# Fitting a helical minibinder to holo-[acyl-carrier-protein] synthase

How can a pair of helices grip an exposed β-sheet? This site on holo-[acyl-carrier-protein] synthase from Carboxydothermus mixes aliphatic and aromatic side chains with small serines and charged groups. A binder has to cover nonpolar surface while compensating any polar group that it takes out of water.

Target sequence: MYSSGIDIVDVLRIKKLHERFGERFLHKIYTKGELEYAFSTKEPYLRLAARFAAKEAAAKALGTGIGKVNFKDIEVVLGTDGPELIFHGYAAKIFQEKGFTGKSLSLSHEKKVAVAICVMWRD

Starting binder, 66 residues: DKEIIAAAEEIAEEAEEEVREKAKENGWSPKEAAKVLRKLQRIIAKVFRVAIKAKLEAEADEDDDN

All structures here are computed, as is every verdict on whether a swap strengthens binding, weakens it or leaves it alone; nothing is measured. Each mutant is made from, and compared with, the best design so far, called the incumbent. Target residues are always marked as such, and all others belong to the binder.

## Mutant 1

What does Ala15→Asn + Ile43→Leu do, with a swap in each helix?

Result: The modelled interface deteriorates sharply. Ile43 lies against target Ser106, Val115, Ala116 and Ile117; leucine gives up the last two for target Leu107 and Ser108. Asn15 presses on target Ile6, which alanine only grazes, and Glu18 loses its salt bridge to target Lys60. Either the shifted packing or a polar amide against a nonpolar side chain could be responsible.

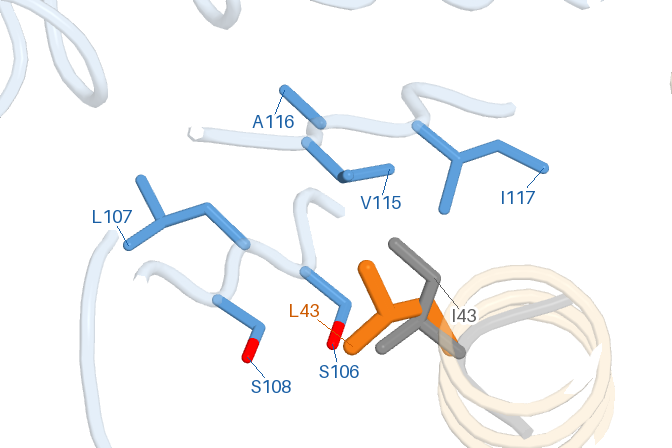
Ile43→Leu near target Ser106, Val115 and Ile117, with the old side chain gray, the new one orange and the target's residues blue. These views use one predicted model apiece and draw its polar contacts as dashes; a bond that most other predictions lack is treated as absent in the text.

## Mutant 2

How does Lys55→Ala + Asp65→His fare, toward the binder's C-terminus?

Result: Predicted binding is weaker. Lys55 in helix 2 brushes target Tyr2, whereas alanine has no lasting contact, nor does either residue at loop position 65. Elsewhere, Trp28 leaves target Val113. The contacts at the swapped positions explain little of the loss.

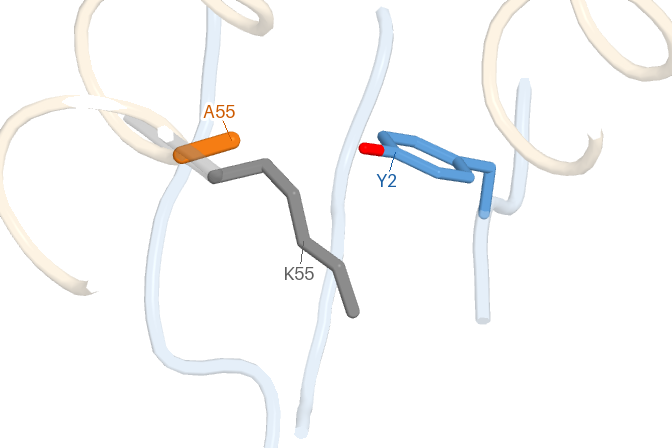
Lys55→Ala beside target Tyr2.

## Mutant 3

What follows from Ile43→Met + Val47→Leu, a turn apart in helix 2?

Result: This mutant is predicted to bind far more weakly. Methionine adds target Leu107 and Ser108 but loses target Ala116. Leu47 meets the same residues as valine, target Ser104, Leu105, Ser106, Ile117 and Val119. Extra bulk in an already occupied space may disturb how the helix sits, though neither swap is tested alone.

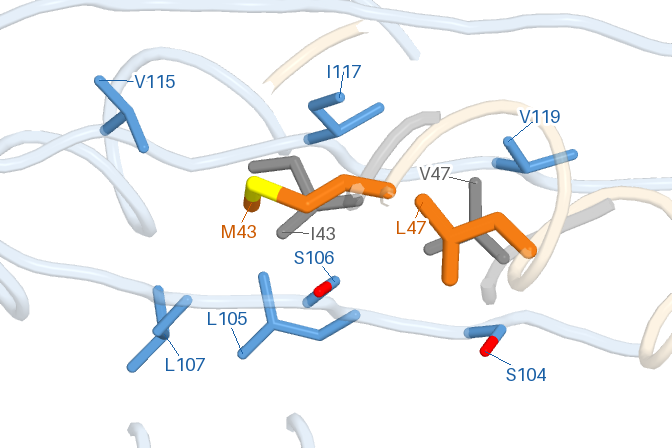
Ile43→Met + Val47→Leu over target Ser104, Ser106, Ile117 and Val119.

## Mutant 4

What happens with Glu14→Ser + Val47→Leu?

Result: The modelled interface deteriorates greatly. Serine in helix 1 keeps little of glutamate's contact with target Ile6, Leu47 loses target Leu105, and Val50 leaves target Ser104. Two large losses now share Leu47, which suggests, without proving, that the compact valine fits this part of the sheet better.

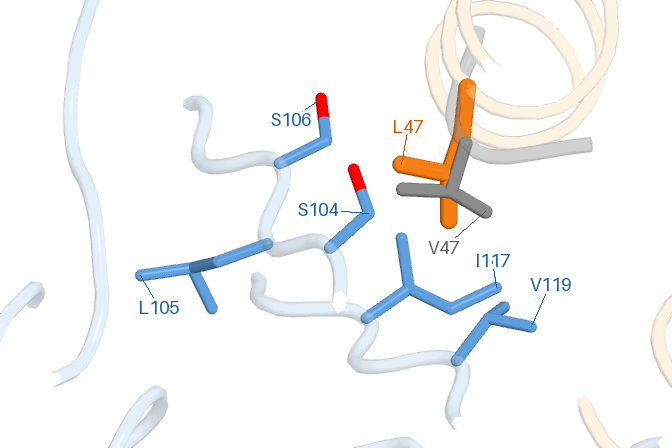
Val47→Leu among target Ser104, Leu105, Ser106, Ile117 and Val119.

## Mutant 5

How does Ala7→Leu + Glu25→Gln, both in helix 1, affect predicted binding?

Result: Binding is expected to weaken. Leucine rests on target Tyr2 just as alanine does, and position 25 has no steady partner before or after. The larger side chain at 7 finds nothing new, so a methyl group may be all that fits comfortably beside the ring.

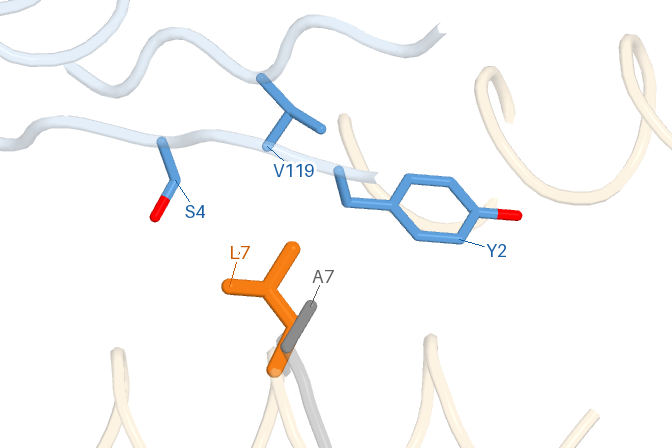
Ala7→Leu with target Tyr2, Ser4 and Val119.

## Mutant 6

What comes of Val19→Glu + Lys22→Trp, farther along helix 1?

Result: Predicted binding falls steeply. The binder can no longer be placed reliably, so its new contacts are unknown. In the incumbent, Lys22 lies against target Ile8 and Val19 skims it. A carboxylate near that nonpolar side chain, or a rigid indole replacing flexible lysine, could plausibly spoil the fit.

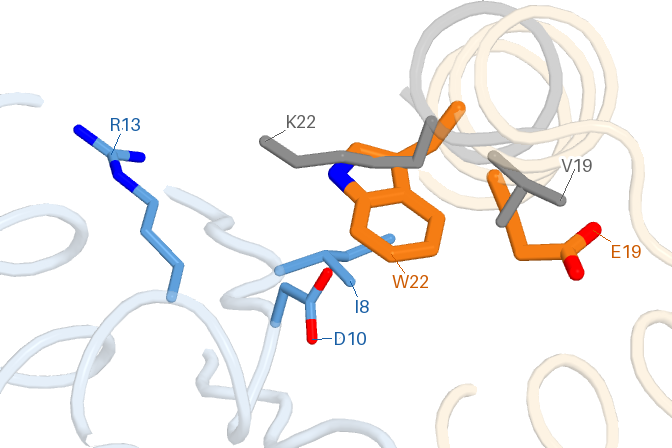
Val19→Glu + Lys22→Trp near target Ile8, Asp10 and Arg13.

## Mutant 7

Where does Ala7→Ser + Phe48→Lys leave the design?

Result: It is predicted to bind much more weakly, again without a trustworthy bound arrangement. The original Ala7 and Phe48 cover target Tyr2 and Val119, respectively. Both swaps bring polar groups to hydrophobic contacts, and burying lysine's charge would probably be especially costly.

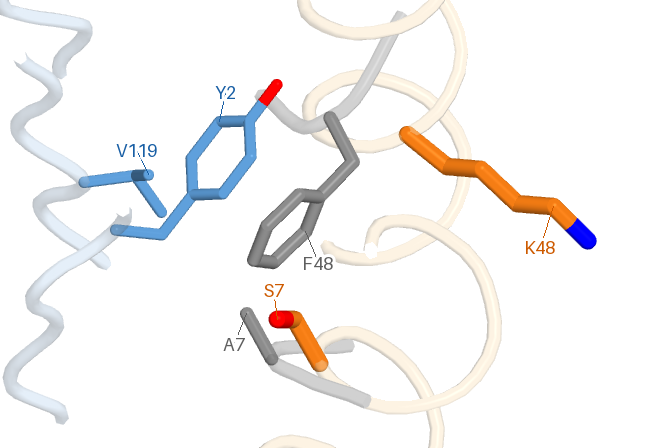
Ala7→Ser + Phe48→Lys with target Tyr2 and Val119.

## Mutant 8

What is the effect of Glu18→Pro + Ala51→Leu?

Result: The modelled interface deteriorates. Glu18 touches target Ile6 and pairs with target Lys60, despite the nearby negative charge of target Asp7. Proline gives up those contacts, only skims target Ile8, and lacks the backbone NH that a helix uses for hydrogen bonding. Leu51 keeps alanine's partner, target Trp121, so proline seems the likelier cause.

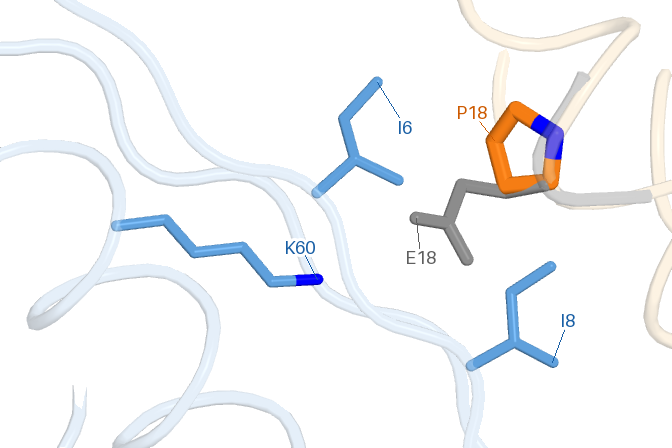
Glu18→Pro near target Ile6, Ile8 and Lys60.

## Mutant 9

How does Ala7→Pro + Arg42→Gly compare with the incumbent?

Result: Weaker binding is predicted. Pro7 still meets target Tyr2, but Glu3 loses both that ring and its hydrogen bond to the backbone of target Met1. Position 42 has no stable target contact either way. Proline and glycine both tend to destabilize helices, so either could contribute.

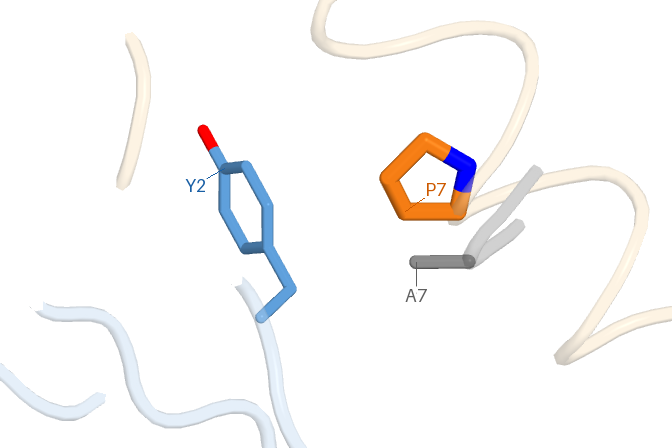
Ala7→Pro beside target Tyr2.

## Mutant 10

What does Lys46→Tyr + Ala54→Gly do in helix 2?

Result: The computed interface worsens. Tyrosine settles against target Ser106, which lysine hardly reaches, while glycine loses most of alanine's contact with target Trp121. Removing that methyl group, and perhaps loosening the helix, may outweigh anything the new ring offers.

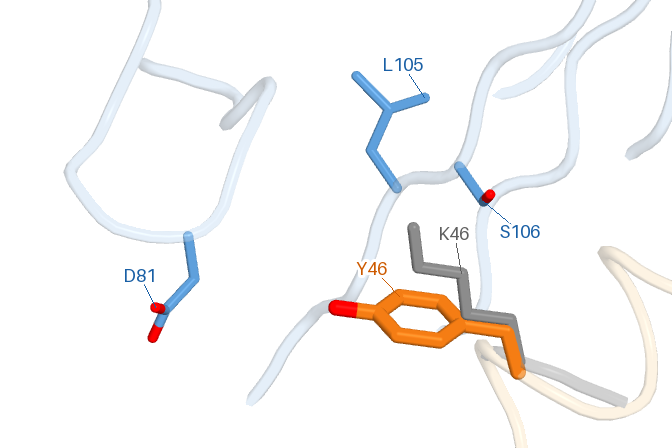
Lys46→Tyr with target Asp81, Leu105 and Ser106.

## Mutant 11

Glu14→Asp + Lys39→Arg preserves both charges; what happens to predicted binding?

Result: It stays about the same, and the starting design remains the incumbent. Lys39 in helix 2 touches target Glu110; arginine also reaches target Val115 and hydrogen-bonds to target Ser108 and the backbone of target His109. The shorter Asp14 largely withdraws from target Ile6. The effects may cancel, or both may be small.

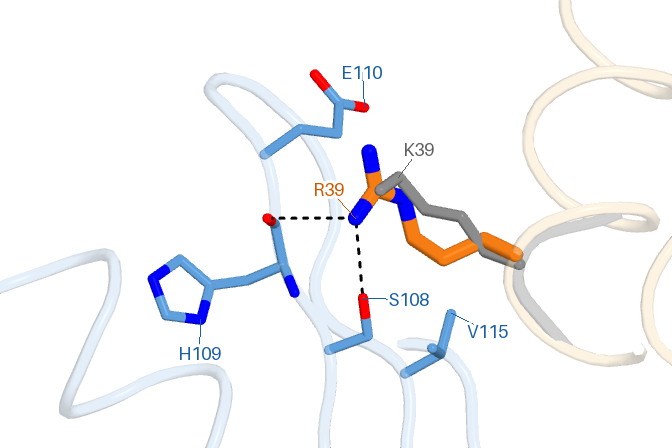
Lys39→Arg among target Ser108, His109, Glu110 and Val115.

## Mutant 12

How does Ile43→Met + Phe48→Leu fare, with both swaps in helix 2?

Result: The modelled interface improves, and this mutant becomes the incumbent. Methionine keeps all of isoleucine's partners and adds target Leu107 and Ser108. Leu48 meets target Tyr2, whereas phenylalanine meets target Val119. Elsewhere, Ile11 loses packing, but Glu14 gains hydrogen bonds to target Ser4 and the backbone of target Ile6, and Lys39 bonds to target Ser108. Met43 also appears in mutant 3, so its effect may depend on its neighbors, or Leu48 may supply the gain.

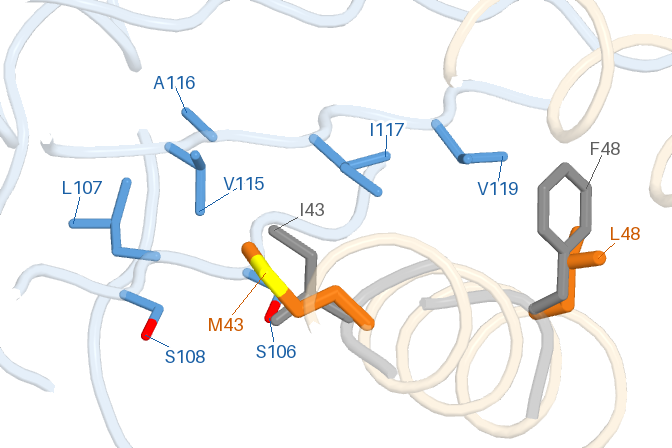
Ile43→Met + Phe48→Leu with target Leu107, Ser108, Ile117 and Val119.

## Mutant 13

With Met43 and Leu48 carried forward, what does Glu14→Arg + Val50→Thr do?

Result: Predicted binding is essentially unchanged. Arginine drops the hydrogen bonds to target Ser4 and Ile6, while threonine, similar in shape to valine, stays on target Ser104. Lys22 gains a salt bridge to target Asp10. Either this compensates, or Glu14's hydrogen bonds are worth little more than bonds to water.

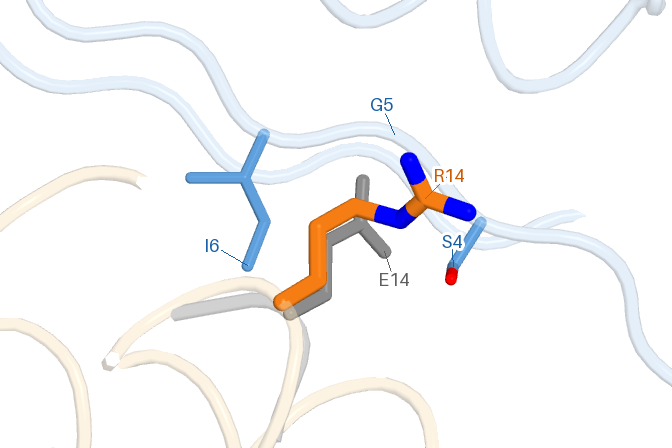
Glu14→Arg beside target Ser4, Gly5 and Ile6.

## Mutant 14

What follows from Ala51→Met + Ala54→Val, late in helix 2?

Result: The mutant is predicted to bind more weakly. Both alanines sit against target Trp121; Val54 stays there, but Met51 goes to target Tyr2. In helix 1, Lys22 and Asn26 lose hydrogen bonds to target Ile8 and Asp10, respectively. Small side chains may let helix 2 lie closer to the indole.

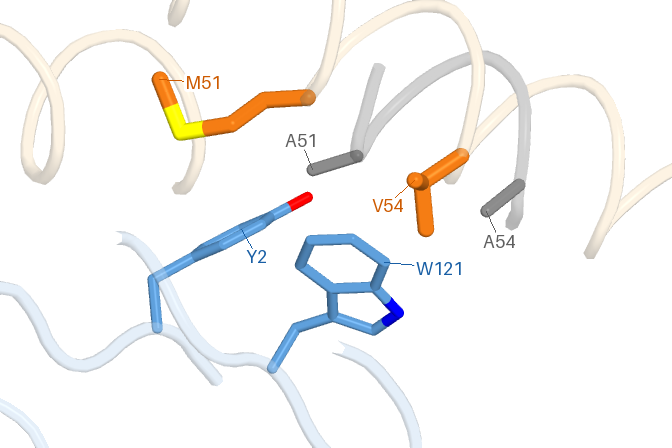
Ala51→Met + Ala54→Val near target Tyr2 and Trp121.

## Mutant 15

How does the design respond to Leu48→Tyr + Ala54→Leu?

Result: Its modelled interface deteriorates. Tyrosine keeps target Tyr2, adds target Val119 and hydrogen-bonds to target Ser4, while Glu14 loses its bonds to target Ser4 and Ile6. Leu54 remains on target Trp121. The hydroxyl may merely displace another polar partner, and added bulk at 54 is again a suspect.

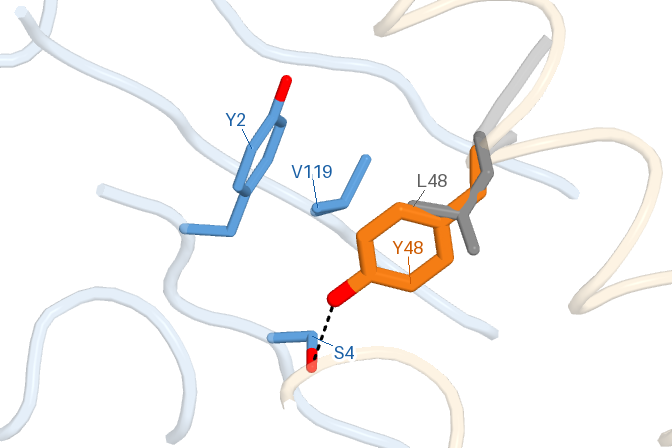
Leu48→Tyr with target Tyr2, Ser4 and Val119.

## Mutant 16

What does Ile11→Leu + Glu14→Arg do in helix 1?

Result: The computed interface is about as good as before. Leu11 keeps target Ser4 and adds target Ile6, which Lys22's neighbor across the binder, Leu40, gives up. Arg14 hydrogen-bonds to target Ser4, including its backbone, but loses glutamate's bond to target Ile6. Together with mutant 13, this suggests that position 14 accepts either charge.

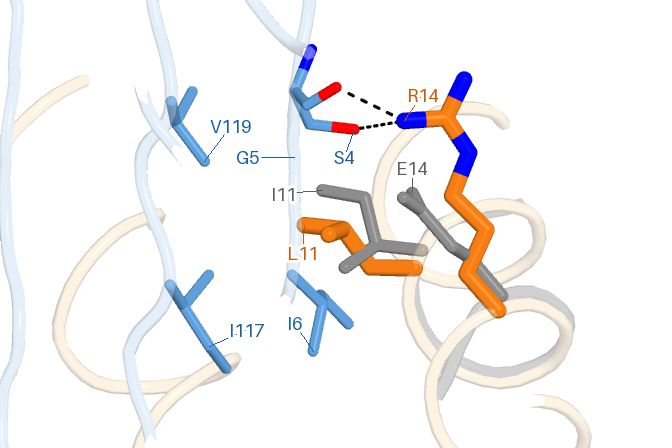
Ile11→Leu + Glu14→Arg near target Ser4, Gly5, Ile6 and Ile117.

## Mutant 17

What comes of Lys39→Thr + Met43→Ile in helix 2?

Result: This mutant is predicted to bind more tightly and takes over as incumbent. Threonine replaces lysine's salt bridge to target Glu110 with a hydrogen bond and gives up target Ser108 and Val115. Ile43 keeps methionine's partners except target Ser108. Meanwhile Lys35 reaches target Glu110, Val36 meets target Val113, and Lys22 pairs with target Asp10. A shorter residue at 39 may let this end of the helix settle closer, although the two swaps are not separated.

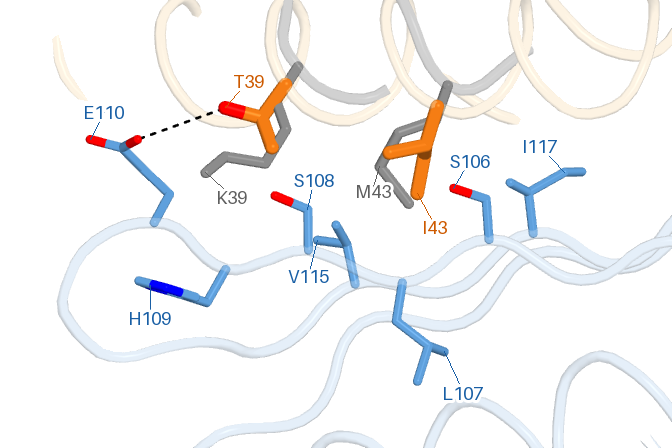
Lys39→Thr + Met43→Ile with target Ser106, Ser108, Glu110, Val115 and Ile117.

## Mutant 18

The incumbent now carries Thr39, Ile43 and Leu48; how does Ala6→Glu + Thr39→Lys compare?

Result: Predicted binding weakens. Lysine touches target Glu110 without threonine's hydrogen bond, Lys35 leaves that same residue, and Lys22 loses its salt bridge to target Asp10. Position 6 in helix 1 makes no lasting contact in either form. This supports a role for Thr39, though an indirect effect of Glu6 remains possible.

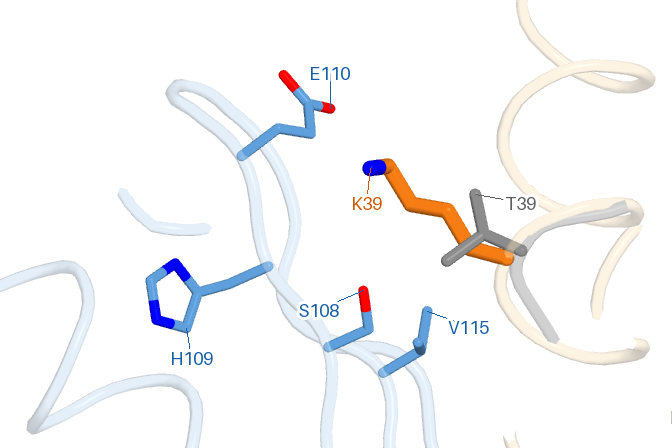
Thr39→Lys among target Ser108, His109, Glu110 and Val115.

## Mutant 19

What happens with Val19→Ile + Trp28→Tyr, in helix 1 and the loop after it?

Result: The modelled interface deteriorates severely. Ile19, like valine, only grazes target Ile8, and Tyr28, like tryptophan, rests on target Val113. Lys22 loses its pairing with target Asp10, and Val36 leaves target Val113. These changes hardly explain so large a loss; the swaps may alter how the helices fit together.

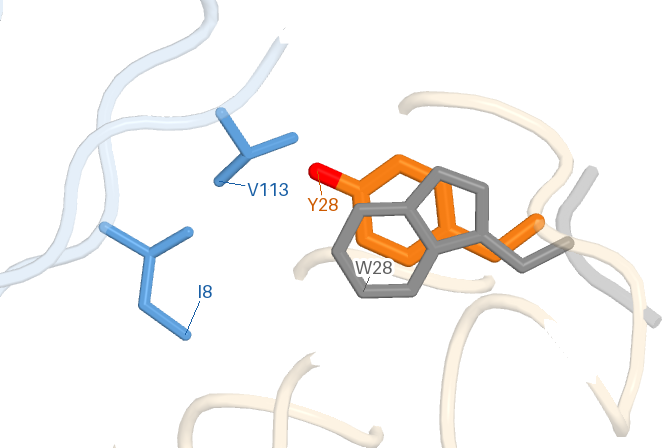
Trp28→Tyr near target Ile8 and Val113.

## What the target asks of a binder

Mutant 17 is the best design overall and is predicted to bind far more tightly than the start. Because position 43 returns to isoleucine, the net change is Lys39→Thr + Phe48→Leu.

Final sequence: DKEIIAAAEEIAEEAEEEVREKAKENGWSPKEAAKVLRTLQRIIAKVLRVAIKAKLEAEADEDDDN

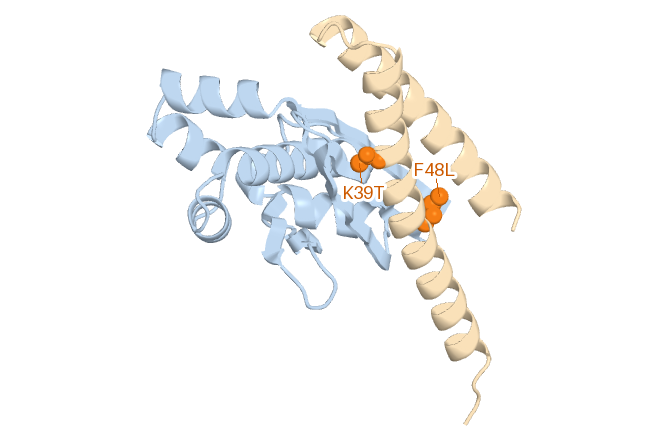
The final complex, with the target pale blue, the binder pale orange and the side chains from Lys39→Thr + Phe48→Leu as orange spheres.

The predictions favor a compact aliphatic face on helix 2. Leu40, Ile43, Ile44 and Val47 cover the sheet around target Ser106, Val115, Ile117 and Val119, while Ala51 and Ala54 lie against target Trp121. Methionine can also serve at 43. Threonine is favored at 39, where it hydrogen-bonds to target Glu110. Leucine is favored at 48, although it has no steady target contact in the final model and any benefit may be indirect.

On helix 1, the favored arrangement puts a small Ala7 against target Tyr2 and matches charges, Glu18 with target Lys60 and Lys22 with target Asp10. In the loop, Trp28 covers target Val113. Positions 11, 14 and 50 appear more tolerant.

The predictions argue against extra bulk at 7, 47, 51 and 54, new charges at 19 and 48, proline or glycine within the helices, and changing Val19 and Trp28 together. Since every mutant carries two swaps, these preferences remain inferences. Overall, a close fit to the sheet seems to matter more than how many target residues a side chain can reach.